Substitutions in a minibinder against a Fido domain-containing protein

The target is a Fido domain-containing protein from Burkholderiales.

Target sequence: MNLFCVEPDALLLLHEESLGEQGANSGPCDDALLEAALSHPLHLAVARPVDIADVAAAYACGILRYRPFAVGNERVALLAMGLFLYLNDWRLEAPPQEAADVIWQTSAAILDEPGLANWVRSYL

Starting binder sequence: MSEEKLEKILEKFEEGFEDLEEFLKAIKEMAKYSDDPKADILIAVRLGKFQDEFFEKVLKKAGIKR

The predicted pose of the binder on its target:
């Protein structure tokens, strides 16, 4: 029942490796927004029983809500969700187009966090 | 950003990449020209092929042992 968490340094590296120097030079927001985004899944897990899909979705939604980066928040949200699952020995076996679409639907507030969690759960 | 330059990058994605380093270089070059959802879709399509290697690279750089 122990879950490995996505650490701040790992999130920063996801951004750097997926966007390169130009994304980093646009001035990632301050540490406060990054901390807020990563606090969301931790607060959810403390507040009540959750499964791994709930936490994965919370990582994505935390980033999309607080938007710690100047650019690429949707990309990082997808990657953070995937990395969290990978760290815990799960693989999201969804069609790639569908994965990109649900992240953008979530970013646009068309799909809510429970909806994203249900989507993740259906492909675990 | 020039639409023509973006189209050339997208053609490279269709041709494919030999390894993770080429893939990541192409993603970083695309970021100079586009922040639209097309890039995110292409990343999702190709990341699945290199997912394990990519995540292990990130974890190693971050000093995270699992």

All structures, and all gains, losses and ties in binding, are computed rather than measured.

The first mutant changes binder Ala44 to Lys, Leu47 to Ile and Lys61 to Tyr, all in helix 3. In its parent, the starting design, Ala44 grazes target Leu78 and Pro96, Leu47 meets target Leu79, and Lys61 touches target Leu13 and salt-bridges target Glu17. The mutant is predicted to bind far worse and is dropped. It cannot be docked reliably, so the cause is unresolved.

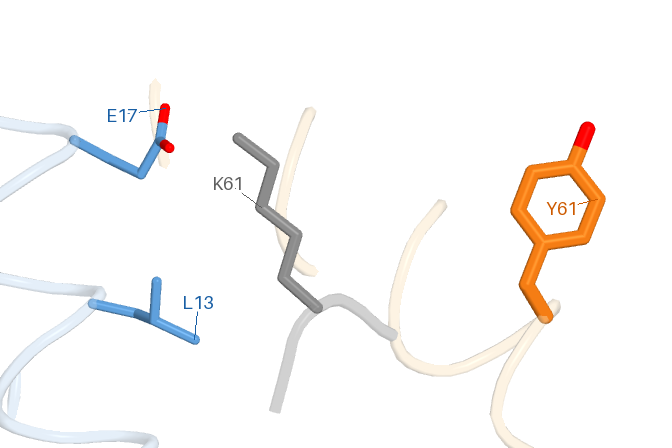
Lys61 to Tyr, overlaid on the parent's pose near target Leu13 and Glu17, with the old side chain gray, the new orange and target residues blue. These views use one predicted model apiece and draw its polar contacts as dashes; the discussion ignores those that don't recur across predictions.

The next mutant changes Ile43 to Tyr and Arg66 to His. Ile43 touches target Arg75, while the terminal Arg66 contacts target Leu87 and pairs with target Asp89. Predicted binding is about the same, and the parent stays. Tyr43 adds target Ser18, and His66 trades the salt bridge for target Tyr86, so gains and losses may cancel.

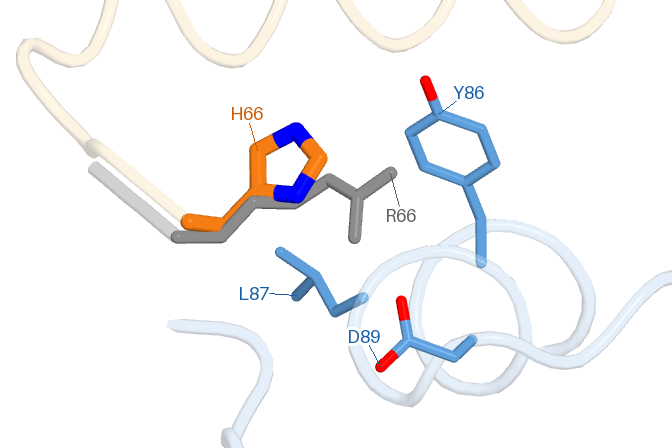
Arg66 to His beside target Tyr86, Leu87 and Asp89.

Arg46 to Tyr alters a helix 3 residue with no lasting target contact. This mutant is a better predicted binder and becomes the parent. Tyr46 rests against target Pro96, probably benefiting from the favorable stacking of aromatic rings on proline.

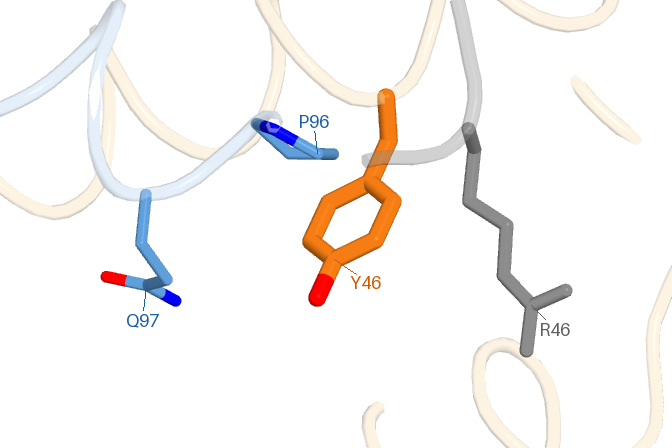
Arg46 to Tyr beside target Pro96 and Gln97.

Val45 to Phe, Phe54 to Lys and Phe55 to Trp come together. Val45 contacts target Leu78, Pro96 and Ala99; Phe54 covers target Leu14, Glu17 and Leu79; and Phe55 meets target Leu14, Gly82, Leu83 and Tyr86. The mutant is predicted to bind far worse and is discarded. No dependable complex emerges, though crowding by larger rings or a charge among leucines could be responsible.

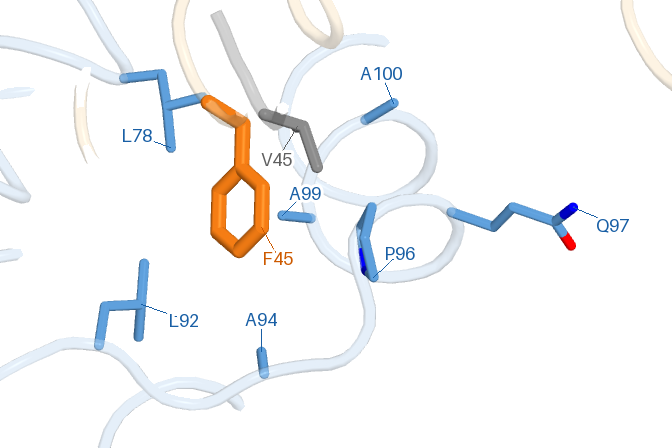
Val45 to Phe near target Leu78, Pro96 and Ala99.

Val58 to Tyr replaces a side chain lying against target Ala10, Leu13 and Leu14. The result is a poorer predicted binder, so valine stays. The mutant's placement is uncertain, but tyrosine may be too large for this aliphatic patch.

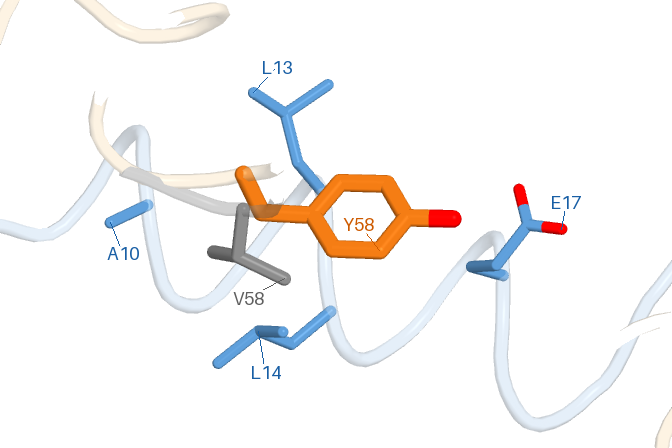
Val58 to Tyr near target Ala10, Leu13, Leu14 and Glu17.

Gly16 to Lys, in helix 1 and out of contact, is paired with Gly48 to Met, in helix 3 and just brushing target Arg91. The pair is predicted to bind better and is carried forward. Met48 reaches target Leu78 and Leu79, plausibly filling a hydrophobic gap. Lys16 makes no stable contact, although replacing either glycine could steady its helix.

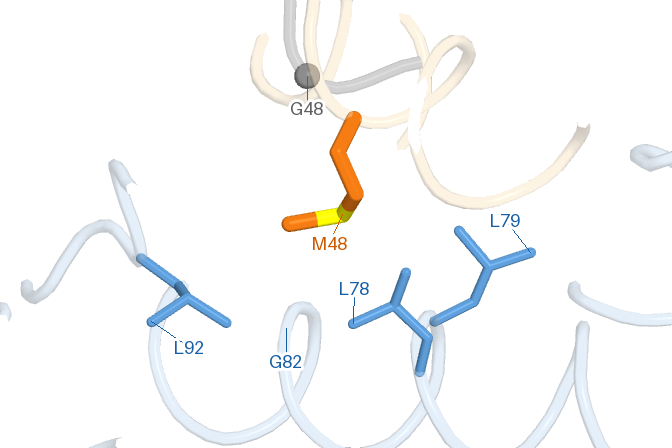
Gly48 to Met among target Leu78, Leu79, Gly82 and Leu92.

Another mutant combines Glu11 to Tyr, Leu47 to Tyr and Glu56 to Gln. Glu11 is off the interface, Leu47 touches target Ser18 and Leu79, and Glu56 hydrogen-bonds to target Tyr86. Predicted binding is essentially unchanged, and the parent is retained. Tyr47 holds only target Ser18, while Gln56 preserves the hydrogen bond, which apparently needs no charge.

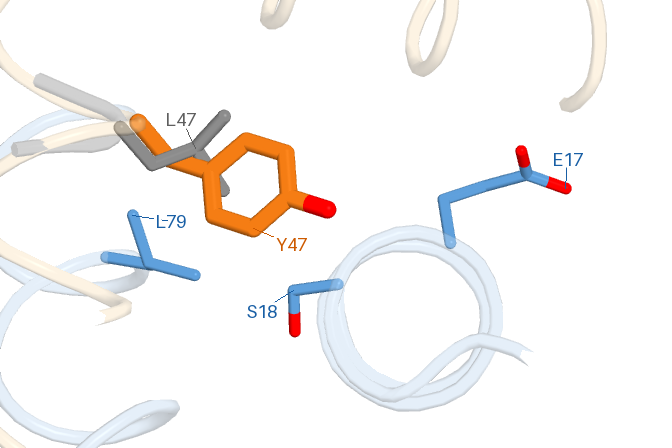
Leu47 to Tyr beside target Glu17, Ser18 and Leu79.

Phe54 to Ile and Leu59 to Val follow. Phe54 spans target Leu14, Glu17, Ser18 and Leu79, and Leu59 sits against target Leu83, Tyr86 and Leu87. This mutant is predicted to bind worse and is set aside. Both smaller side chains only skim the target, suggesting that they cannot fill these sites.

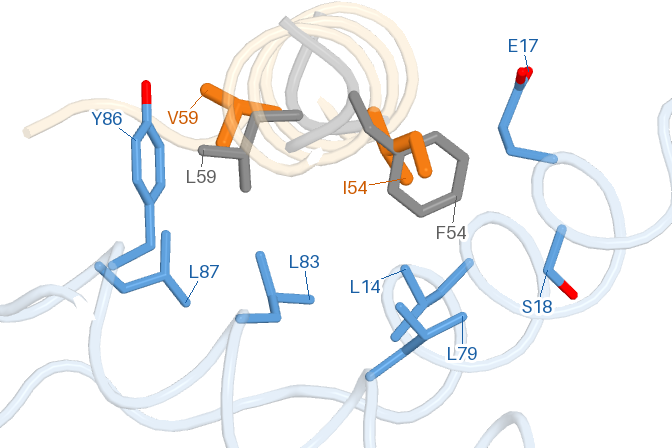
Phe54 to Ile and Leu59 to Val with target Leu14, Leu79, Leu83 and Leu87.

Gln51 to Met and Asp52 to Met are tested with Phe54 to Leu. Gln51 hydrogen-bonds to the backbone of target Leu92, Asp52 salt-bridges target Arg91, and Phe54 sits as before. The mutant is a far poorer predicted binder and is dropped. The methionines touch target Arg91 and Tyr86 but cannot replace the polar bonds, and Leu54 retains only target Leu14. These losses probably add up.

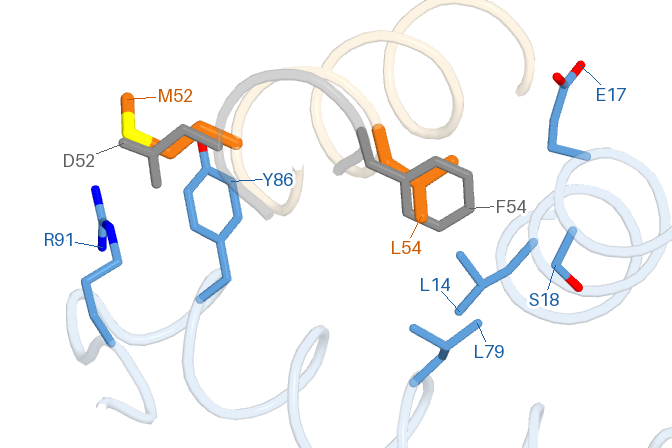
Phe54 to Leu and Asp52 to Met with target Leu14, Leu79, Tyr86 and Arg91.

Glu11 to Asp, outside the interface, accompanies Lys61 to Glu, where lysine touches target Leu13 and pairs with target Glu17. The mutant is predicted to bind about as well as the parent, which stays. Glu61 now faces a like charge, so the original salt bridge seems to contribute little.

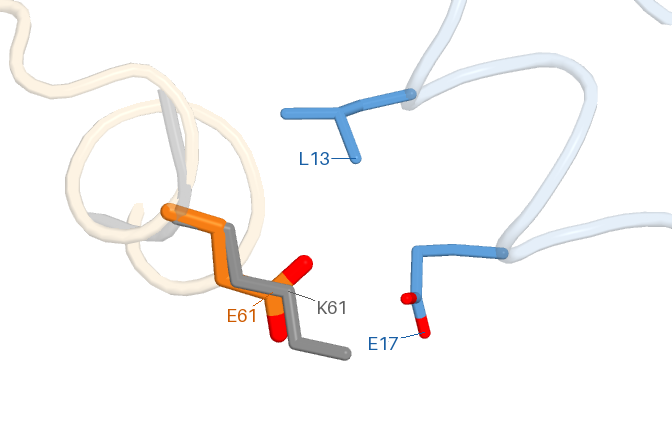
Lys61 to Glu beside target Leu13 and Glu17.

The next substitutions are Phe55 to Met, Glu56 to Leu and Val58 to Phe. Phe55 bridges target Leu14, Gly82, Leu83 and Tyr86; Glu56 bonds to target Tyr86; and Val58 touches target Leu13, Leu14 and Glu17. The combination is predicted to bind worse and is not kept. Phe58 gains contacts, but Met55 loses target Leu14 and Leu56 lacks the hydrogen bond. Those losses, or the bulk at 58, may explain the decline.

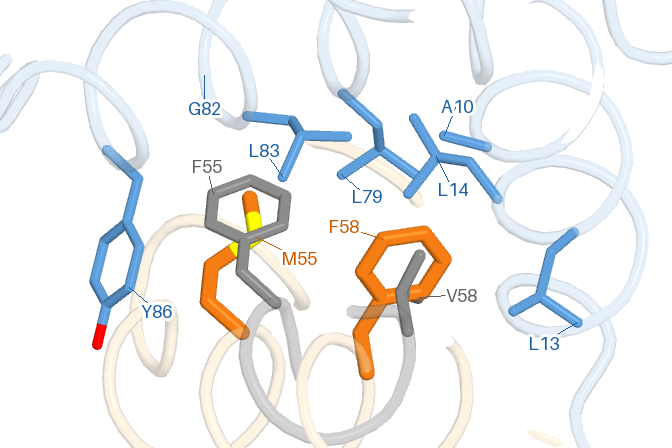
Val58 to Phe and Phe55 to Met with target Ala10, Leu14, Leu83 and Tyr86.

Lys28 to Arg, in helix 2, joins Val45 to Ala and Phe54 to Leu. Lys28 touches target Leu19, Val45 meets target Leu78, Pro96, Ala99 and Ala100, and Phe54 still covers its patch. This mutant is a better predicted binder and becomes the parent. Arg28 keeps target Leu19, Ala45 only target Pro96, and Leu54 target Leu14 and Leu79. These reduced contacts do not explain the gain, though a new hydrogen bond from binder Glu7 to target Gln97 hints at altered seating.

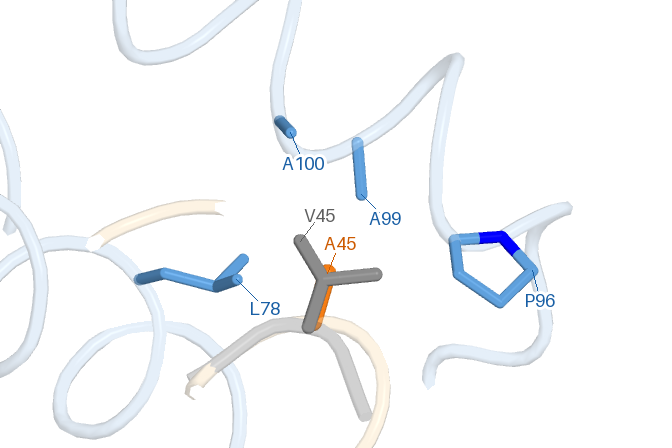
Val45 to Ala near target Leu78, Pro96, Ala99 and Ala100.

Glu7 to Ala and Glu14 to Val both fall in helix 1, where Glu7 bonds to target Gln97 and Glu14 has no regular target partner. The mutant is predicted to bind better, and both substitutions are kept. Ala7 still touches target Gln97, which binder Leu42 now also reaches, while Val14 remains out of contact. Closer packing may outweigh the lost hydrogen bond.

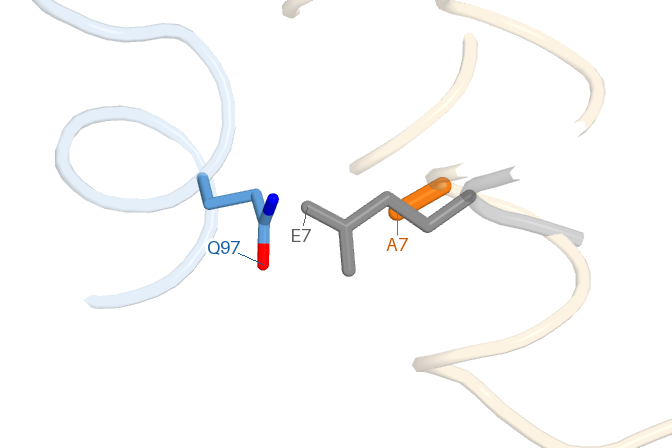
Glu7 to Ala beside target Gln97.

Leu42 to Phe alters the residue now resting on target Gln97 and Ala100. It yields a poorer predicted binder, so leucine stays. Phe42 holds only target Ala100, suggesting that the rigid ring fits this surface less well.

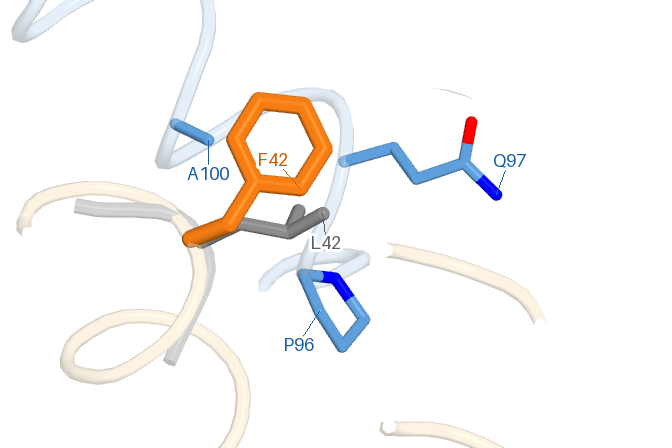
Leu42 to Phe near target Pro96, Gln97 and Ala100.

Arg28 to Leu, Lys57 to Arg and Lys61 to Val are made together. In the parent, Arg28 lightly touches target Leu19, Gly20 and Gln22, and both lysines salt-bridge target Glu17. The mutant is predicted to bind worse and is discarded. Leu28 lies on target Leu19 and Gly20, Arg57 keeps its bridge, and Val61 touches only target Leu13. Reduced positive charge near this acidic stretch is a possible cause.

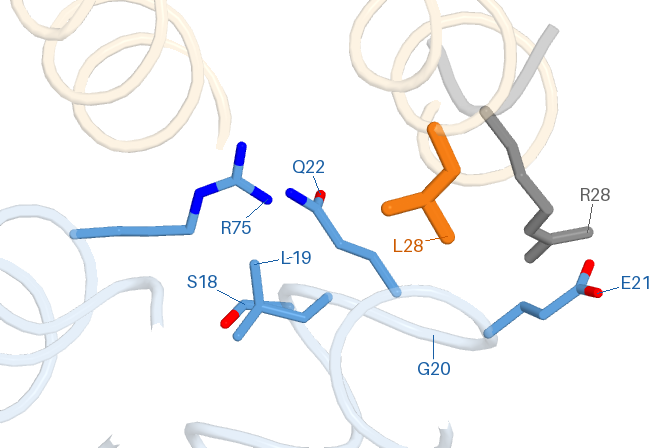
Arg28 to Leu near target Leu19, Gly20, Glu21 and Gln22.

Phe50 to Lys is combined with Leu54 to Phe. Phe50 has no persistent target contact, and Leu54 now touches only target Leu14. The mutant is a better predicted binder and replaces the parent. Phe54 again covers target Leu14, Glu17, Ser18 and Leu79, and binder Arg28 gains a salt bridge to target Glu17. The restored ring probably helps, although Lys50 may contribute without touching the target.

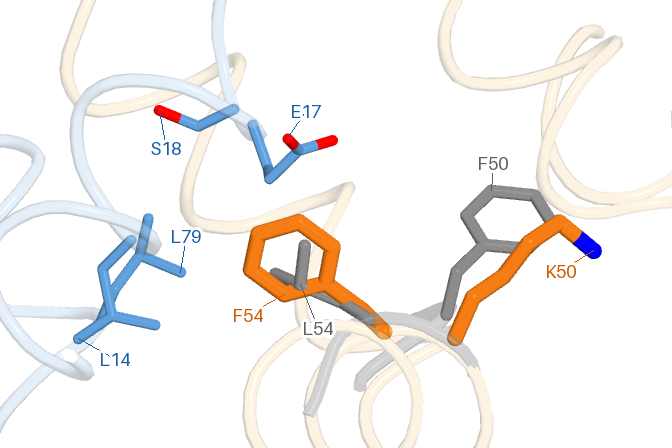
Leu54 to Phe and Phe50 to Lys with target Leu14, Glu17, Ser18 and Leu79.

This mutant is the best design overall and is predicted to bind far better than the start. It carries Ala7, Val14, Lys16, Arg28, Ala45, Tyr46, Met48 and Lys50.

Final binder sequence: MSEEKLAKILEKFVEKFEDLEEFLKAIREMAKYSDDPKADILIAAYLMKKQDEFFEKVLKKAGIKR

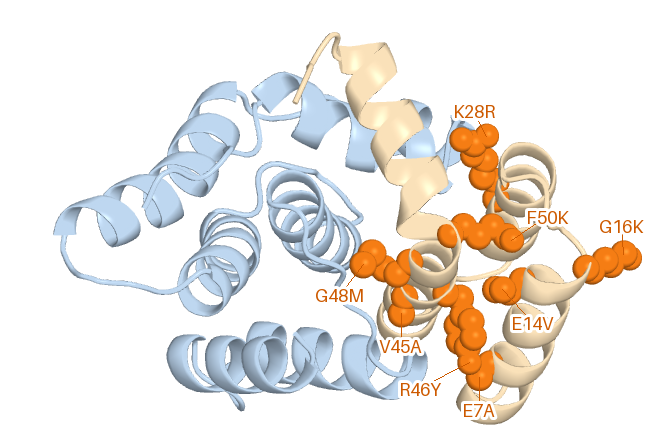
The final complex, with the target pale blue, the binder pale orange and side chains that differ from the start as orange spheres.

The predictions favor a binder whose helix 3 covers the target's leucine-rich surface with well-fitted hydrophobic side chains: Met48 on target Leu79, Phe54 and Phe55 around target Leu14, a compact Val58, and Leu59 against target Leu83 and Leu87. From target Pro96 to Ala100, they favor Tyr46 and Leu42, each supported by a single substitution, and small residues at 7 and 45, supported only in combinations.

The favored designs also keep polar links from Gln51, Asp52 and Glu56 to target Leu92, Arg91 and Tyr86, respectively, and positive charge near target Glu17, although Lys61 itself appears dispensable. The predictions argue against aromatic residues at 42 and 58, shrinking 54 and 59 together, and combinations that replace Phe55 or exchange those polar links for hydrophobic side chains.